# A nanobody against a DUF1488 family protein

The target was a DUF1488 family protein from Lichenibacterium.

Target sequence: MRLTATDLPAVIDPFGLHFTMESRQGPVRCHVFREAVDELEESHARNAAEMLRRFTVHRKRLERVADRMYGAGHTTPWINVEDLLLGVSPDAWDYD

Starting nanobody, numbered sequentially along its chain: QVQLQESGGGLVQTGGSLRLSCKASGRTSSIEDMAWSRQAPGKQREFVASITIGGGGTYYSGSVKGRFTVSRDNAKETVYLQMNDLKPEDSAVYYCAAAARLPGTPGREYDIYWGRGTQVTVSS

Folding the sequences together gives this model.
């Protein structure tokens, strides 16, 4: 695993939220799009407090997705719905 | 290489309306999301509303939901913020932001671009 968890809280941004993980070369910012926050509980997150509550509940899942993406070459993971569900786009499957 | 230009700010009385515009130029085909944020003096910049390009999804902060509407003119690469029933607490500099996909990176990554902002002042 190339990323390790931190205790730092997530921060709301215009496109969702971001949180920090640690690598051998220092901190790595990881982003979660609003649509992916909605997917965590299959419903629209109404406000910032609800988004942060979902981060707290699903933090370990988000950290595993960010670590997988980082290992696949994303230097600053931006988690969308596809990444959250399986981390593989349909186009990527065509090349395996 | 995305530039954003806000317009439409001004002075308005409580209960009034304004329509803000954000025109994108440059590498606009790479833009996947656009958003409005605002910053009042002495406060941190806060999220207002966003729109996913092509998907039609919109998001609003609780303080503006039901009063503000974000929309897009696909033909002109412009995003709007219609602000109705304005209150003094809505007074702020309003900023447009865009998340644009970076070409040629080993992973799917984005840059965030910001406009210079437009002032909205709501008087009582």
């Amino acid at each position: 695993m190339r990323l390790t968890a931190t205790d730092l809280p997530a921060v709301i941004d215009p496109f969702g939220l971001h949180f920090t993980m640690e690598s051998r070369q220092g901190p790595v910012r990881c982003h979660v799009f609003r649509e992916a926050v909605d997917e965590l509980e299959e419903s629209h997150a109404r406000n910032a407090a609800e988004m942060l509550r979902r981060f707290t509940v699903h933090r370990k899942r988000l950290e595993r997705v960010a670590d997988r993406m980082y290992g696949a070459g994303h230097t600053t993971p931006w988690i969308n719905v596809e990444d959250l569900l399986l981390g593989v786009s349909p186009d990527a499957w065509d090349y395996d | 290489q995305v530039q954003l230009q806000e317009s439409g700010g001004g002075l308005v009385q409580t209960g009034g309306s304004l329509r803000l515009s954000c025109k994108a130029s440059g590498r606009t085909s790479s833009i996947e999301d656009m958003a409005w944020s605002r910053q009042a003096p002495g406060k941190q910049r806060e999220f207002v509303a966003s729109i996913t390009i092509g998907g039609g999804g919109t998001y609003y902060s609780g303080s503006v939901k039901g009063r503000f509407t974000v929309s897009r003119d696909n033909a002109k690469e412009t995003v709007y913020l219609q602000m109705n029933d304005l209150k003094p607490e809505d007074s702020a500099v309003y900023y447009c932001a865009a998340a644009a996909r970076l070409p040629g990176t080993p992973g799917r990554e984005y840059d965030i671009y910001w406009g210079r902002g437009t002032q909205v002042t709501v008087s009582s």

All structures and effects on binding described here were computed, not measured.

## The surface around target F15 and E35

Step 1 was A35→T in the binder's CDR1, where alanine rested against the target loop residues P14 and F15. The predicted effect was strongly negative, and the starting design remained the current lead. The variant could not be placed reliably on the target, so its contacts were unknown. One possibility is that this snug site had no room for a branched, polar side chain.

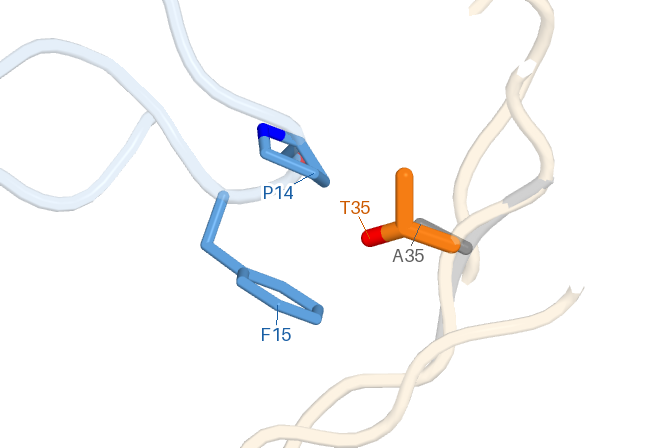
A35→T laid onto the starting pose near target P14 and F15, with the old side chain gray, the new one orange and target residues blue. These views use one predicted model apiece and draw its polar contacts as dashes; the text follows the consensus of the predictions, so the two can differ.

Step 2 made D33→R, also in CDR1. The aspartate touched target F15 and lay close to another negative charge, target E35. Predicted binding was improved, and the variant became the current lead. Arginine kept the F15 contact, reached target F33 and formed a salt bridge with E35. Turning repulsion into attraction probably outweighed the contacts that binder R108 lost with target H74 and W78.

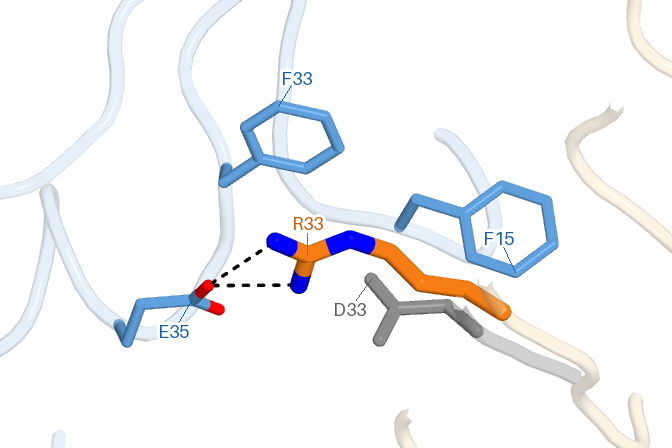
D33→R beside target F15, F33 and E35.

## CDR3 and the region around target W78

In step 3, R108→L replaced a CDR3 arginine that formed a salt bridge with D83 on a target helix. The mutation was predicted to diminish binding and was dropped. Leucine only grazed target H74, W78 and N80, which apparently could not make up for the missing charge pair.

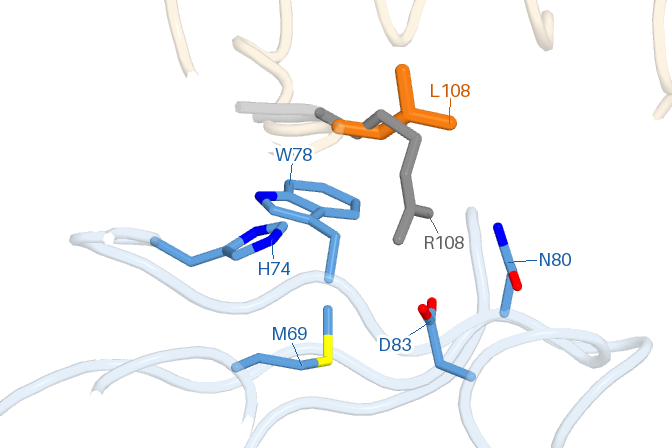
R108→L among target H74, W78, N80 and D83.

Step 4 introduced A99→L in CDR3, where alanine touched only target F15. This was predicted to be advantageous, and L99 joined R33 in the current lead. Leucine lay against target F15, F33 and W78, while binder R108 regained its hydrogen bond to the W78 backbone. The larger hydrophobic side chain probably filled space between the aromatic rings that alanine had left open.

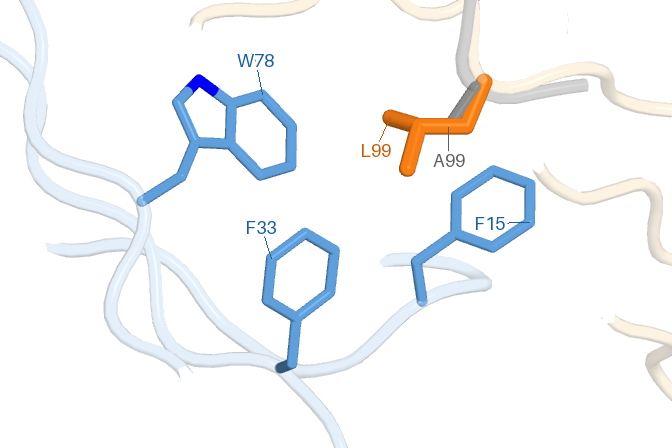
A99→L with target F15, F33 and W78.

Step 5 tested R108→S, at an arginine now engaging both target D83 and the W78 backbone. Predicted binding was reduced, so arginine stayed. Serine touched target H74 but made neither of the former interactions. Polarity alone seemed insufficient without arginine's length and charge.

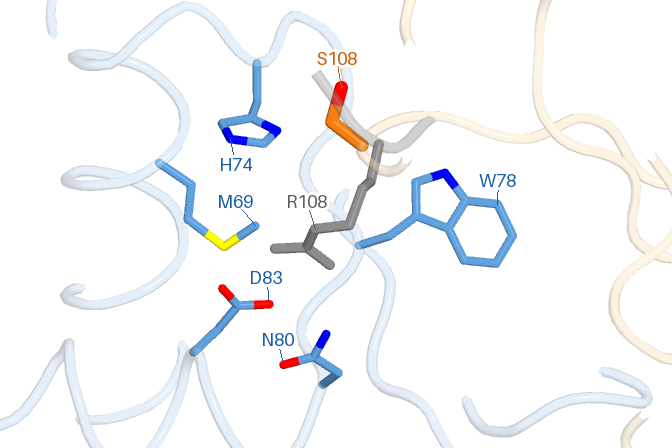
R108→S near target H74, W78 and D83.

## The CDR2 edge

Step 6 made G55→D at a CDR2 glycine with no persistent target contact. Predicted binding was essentially unchanged, and the mutation was not retained. Aspartate also stayed clear of the target, so its charge presumably had little to attract or repel.

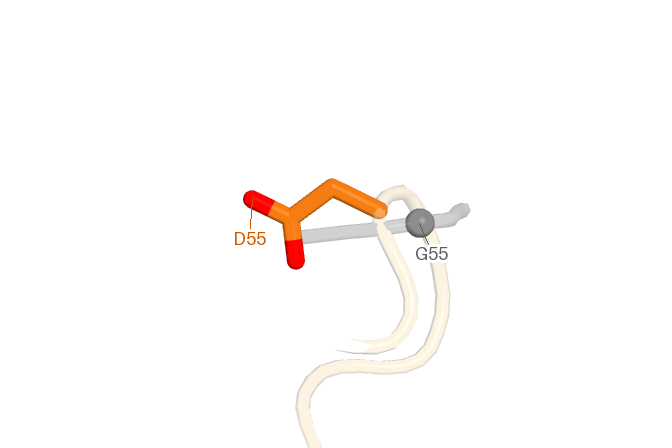
G55→D, with no target residue close enough to be drawn.

In step 7, Y59→F removed the hydroxyl from a binder tyrosine lying against the target helix residues R34 and E35. It was predicted to be tolerated, with no clear gain, and the current lead kept tyrosine. Phenylalanine touched the same residues, suggesting that the ring mattered more than the hydroxyl in this design.

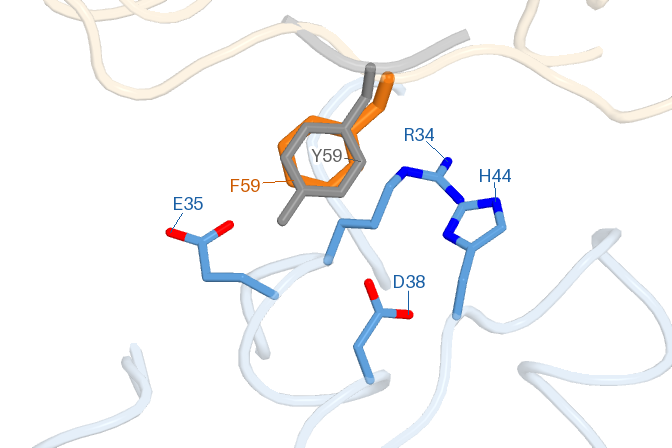
Y59→F near target R34, E35, D38 and H44.

## The aromatic patch and its borders

Step 8 was Y110→L in CDR3, where tyrosine lay against F33 on a target strand and W78 in a target loop. The mutation was predicted to be highly damaging and was discarded. Leucine retained W78 but lost F33, and neighboring binder E109 lost its hydrogen bond to the target T76 backbone. Leucine was probably too short to span both aromatic residues.

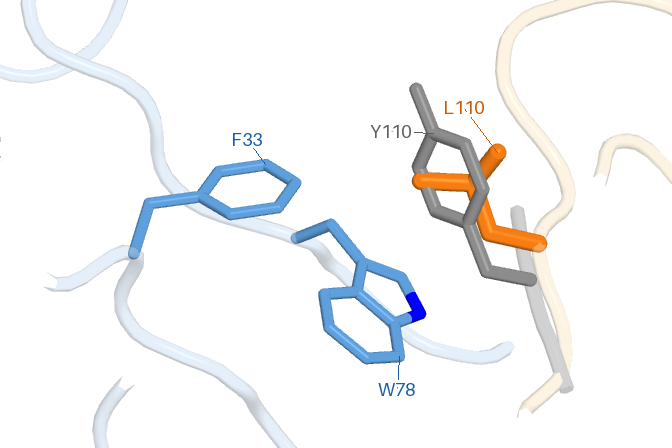
Y110→L beside target F33 and W78.

Step 9 placed I112→K at a CDR3 isoleucine that contacted target D13, F15 and W78. The predicted effect was negative, leaving the current lead in place. Lysine formed a salt bridge with D13 and still touched F15, but lost W78. Binder R108 and E109 also gained hydrogen bonds. Hydrophobic coverage of the rings was apparently worth more than these polar additions.

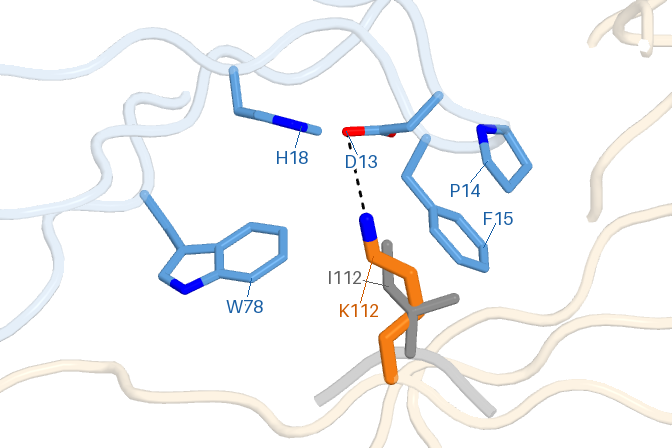
I112→K near target D13, F15 and W78.

Step 10 tried Y110→I, again replacing the tyrosine that spanned target F33 and W78. Predicted binding was sharply reduced, and tyrosine stayed. Isoleucine touched W78 and hydrogen-bonded to it through the backbone, but missed F33. Binder R108 lost its D83 salt bridge and W78 hydrogen bond, and binder Y59 lost contact with target E35. The short, branched replacement seemed to unsettle the wider interface.

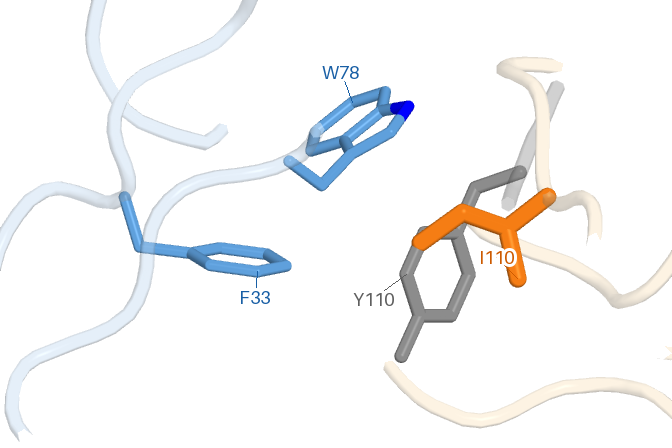
Y110→I with target F33 and W78.

In step 11, R33→Y exchanged the binder arginine that touched target F15 and F33 and paired with E35. This was predicted to diminish binding greatly and was not kept. Tyrosine still met both phenylalanines, but offered E35 only a neutral hydrogen bond. Binder I112 lost its F15 contact, although R108 and E109 gained hydrogen bonds. Loss of the positive charge was a likely cause, perhaps compounded by the ring's bulk.

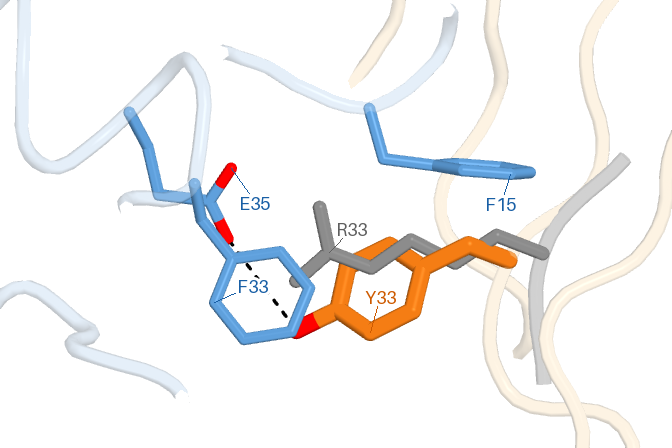
R33→Y beside target F15, F33 and E35.

Step 12 made A98→K at a CDR3 alanine that only brushed target F15. The predicted effect was strongly negative, so alanine remained. Lysine made similarly slight contact, while binder R108 and E109 gained interactions with target H74 and T76, respectively. The contacts did not explain the result, though a long, charged side chain may have fitted poorly at the base of CDR3.

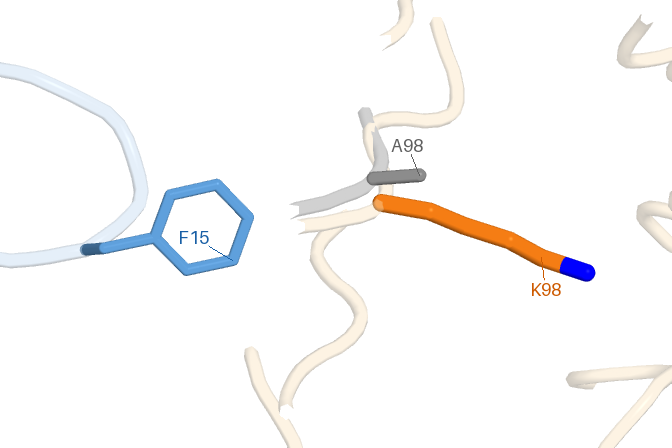
A98→K near target F15.

Step 13 returned with R108→I to the arginine linked to target D83 and the W78 backbone. It was predicted to be damaging and was set aside. Isoleucine lost both links and only skimmed target H74. Like leucine and serine, it could not pair with D83, the simplest explanation for all three outcomes.

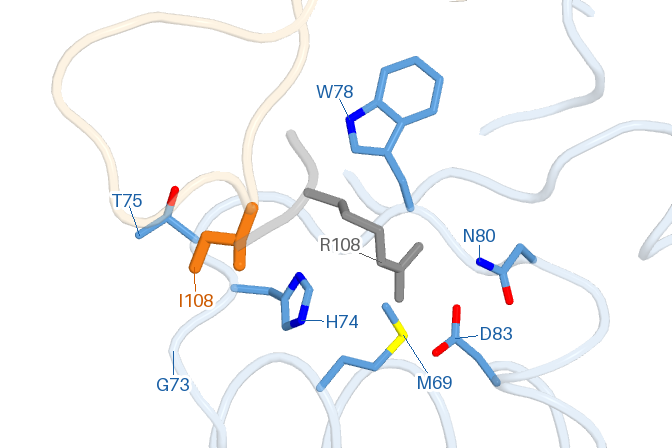
R108→I among target H74, W78 and D83.

Step 14 examined Y110→M at the tyrosine resting on target F33 and W78. Predicted binding was reduced, and the current lead stood. Methionine reached both rings, while nearby contacts shifted and binder R108 lost its W78 hydrogen bond. The penalty was smaller than for leucine or isoleucine, suggesting that reaching F33 helped, but that a flexible chain could not match a broad aromatic face.

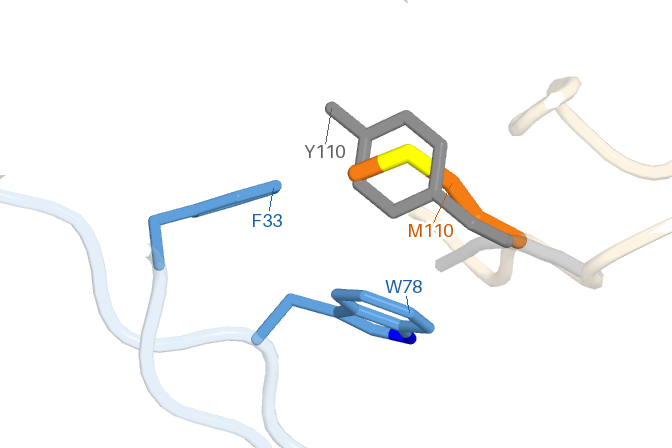
Y110→M with target F33 and W78.

## The CDR3 loop and the CDR1 contact

Step 15 combined A100→V + T105→P, at CDR3 positions that had no lasting target contact. Together they were predicted to boost binding, and both entered the current lead. Neither new residue made sustained contact either. However, binder P106 and R108 settled against target H74, and binder E109 against target T76, while R108 lost its W78 hydrogen bond. Valine and proline both restrict backbone motion, so the pair may have favored a better-fitting loop shape. Their separate contributions were unknown.

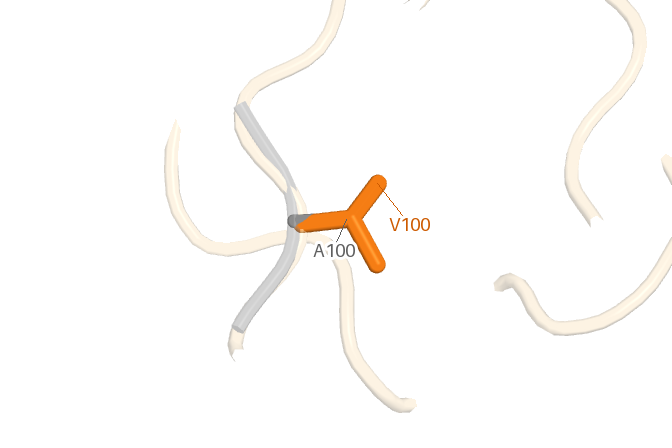
A100→V, with no target residue close enough to be drawn.

Step 16 made R33→T at the CDR1 arginine that engaged target F15, F33 and E35. The mutation was predicted to diminish binding and was rejected. Threonine kept only the F15 contact. It probably lacked both the reach for F33 and the charge for E35.

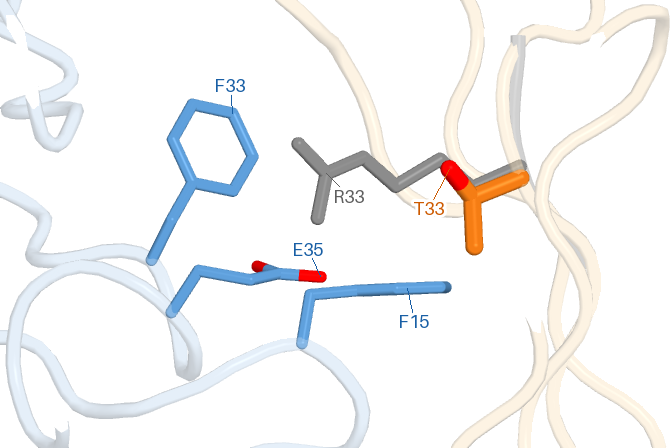
R33→T near target F15, F33 and E35.

## The complete interface

The best design overall came from step 15 and carried D33→R + A99→L + A100→V + T105→P. Its predicted binding was greatly improved over the start, and its interface was modelled with confidence.

Final nanobody: QVQLQESGGGLVQTGGSLRLSCKASGRTSSIERMAWSRQAPGKQREFVASITIGGGGTYYSGSVKGRFTVSRDNAKETVYLQMNDLKPEDSAVYYCAALVRLPGPPGREYDIYWGRGTQVTVSS

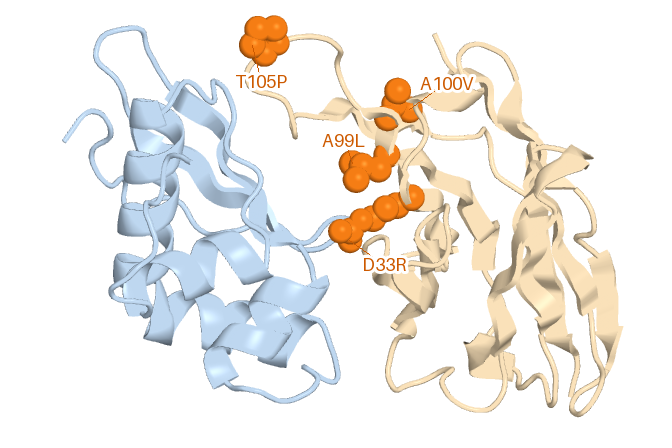
The final complex, with the target pale blue, the binder pale orange and side chains that differ from the start as orange spheres.

## What this target wants from a binder

The predictions favored hydrophobic coverage of target F15, F33 and W78. Binder position 99 did better with leucine than alanine, 110 did best with aromatic tyrosine, and 112 preferred isoleucine to lysine. They also favored long, positive side chains facing the target's acids, with binder R33 meeting E35 and binder R108 meeting D83.

Valine at binder position 100 and proline at 105 were favored as a pair, possibly for loop shape. Binder position 59 accepted either aromatic residue tested, and 55 tolerated aspartate. Binder E109 hydrogen-bonded to target T75 and T76, and framework F47 and W114 lay against target P14, but these binder positions were never varied.

The predictions argued against enlarging binder A35 to threonine or A98 to lysine, placing an acid opposite target E35, neutralizing either arginine, or replacing Y110 with an aliphatic side chain. A new salt bridge was not favored when it came at the cost of covering the aromatic patch.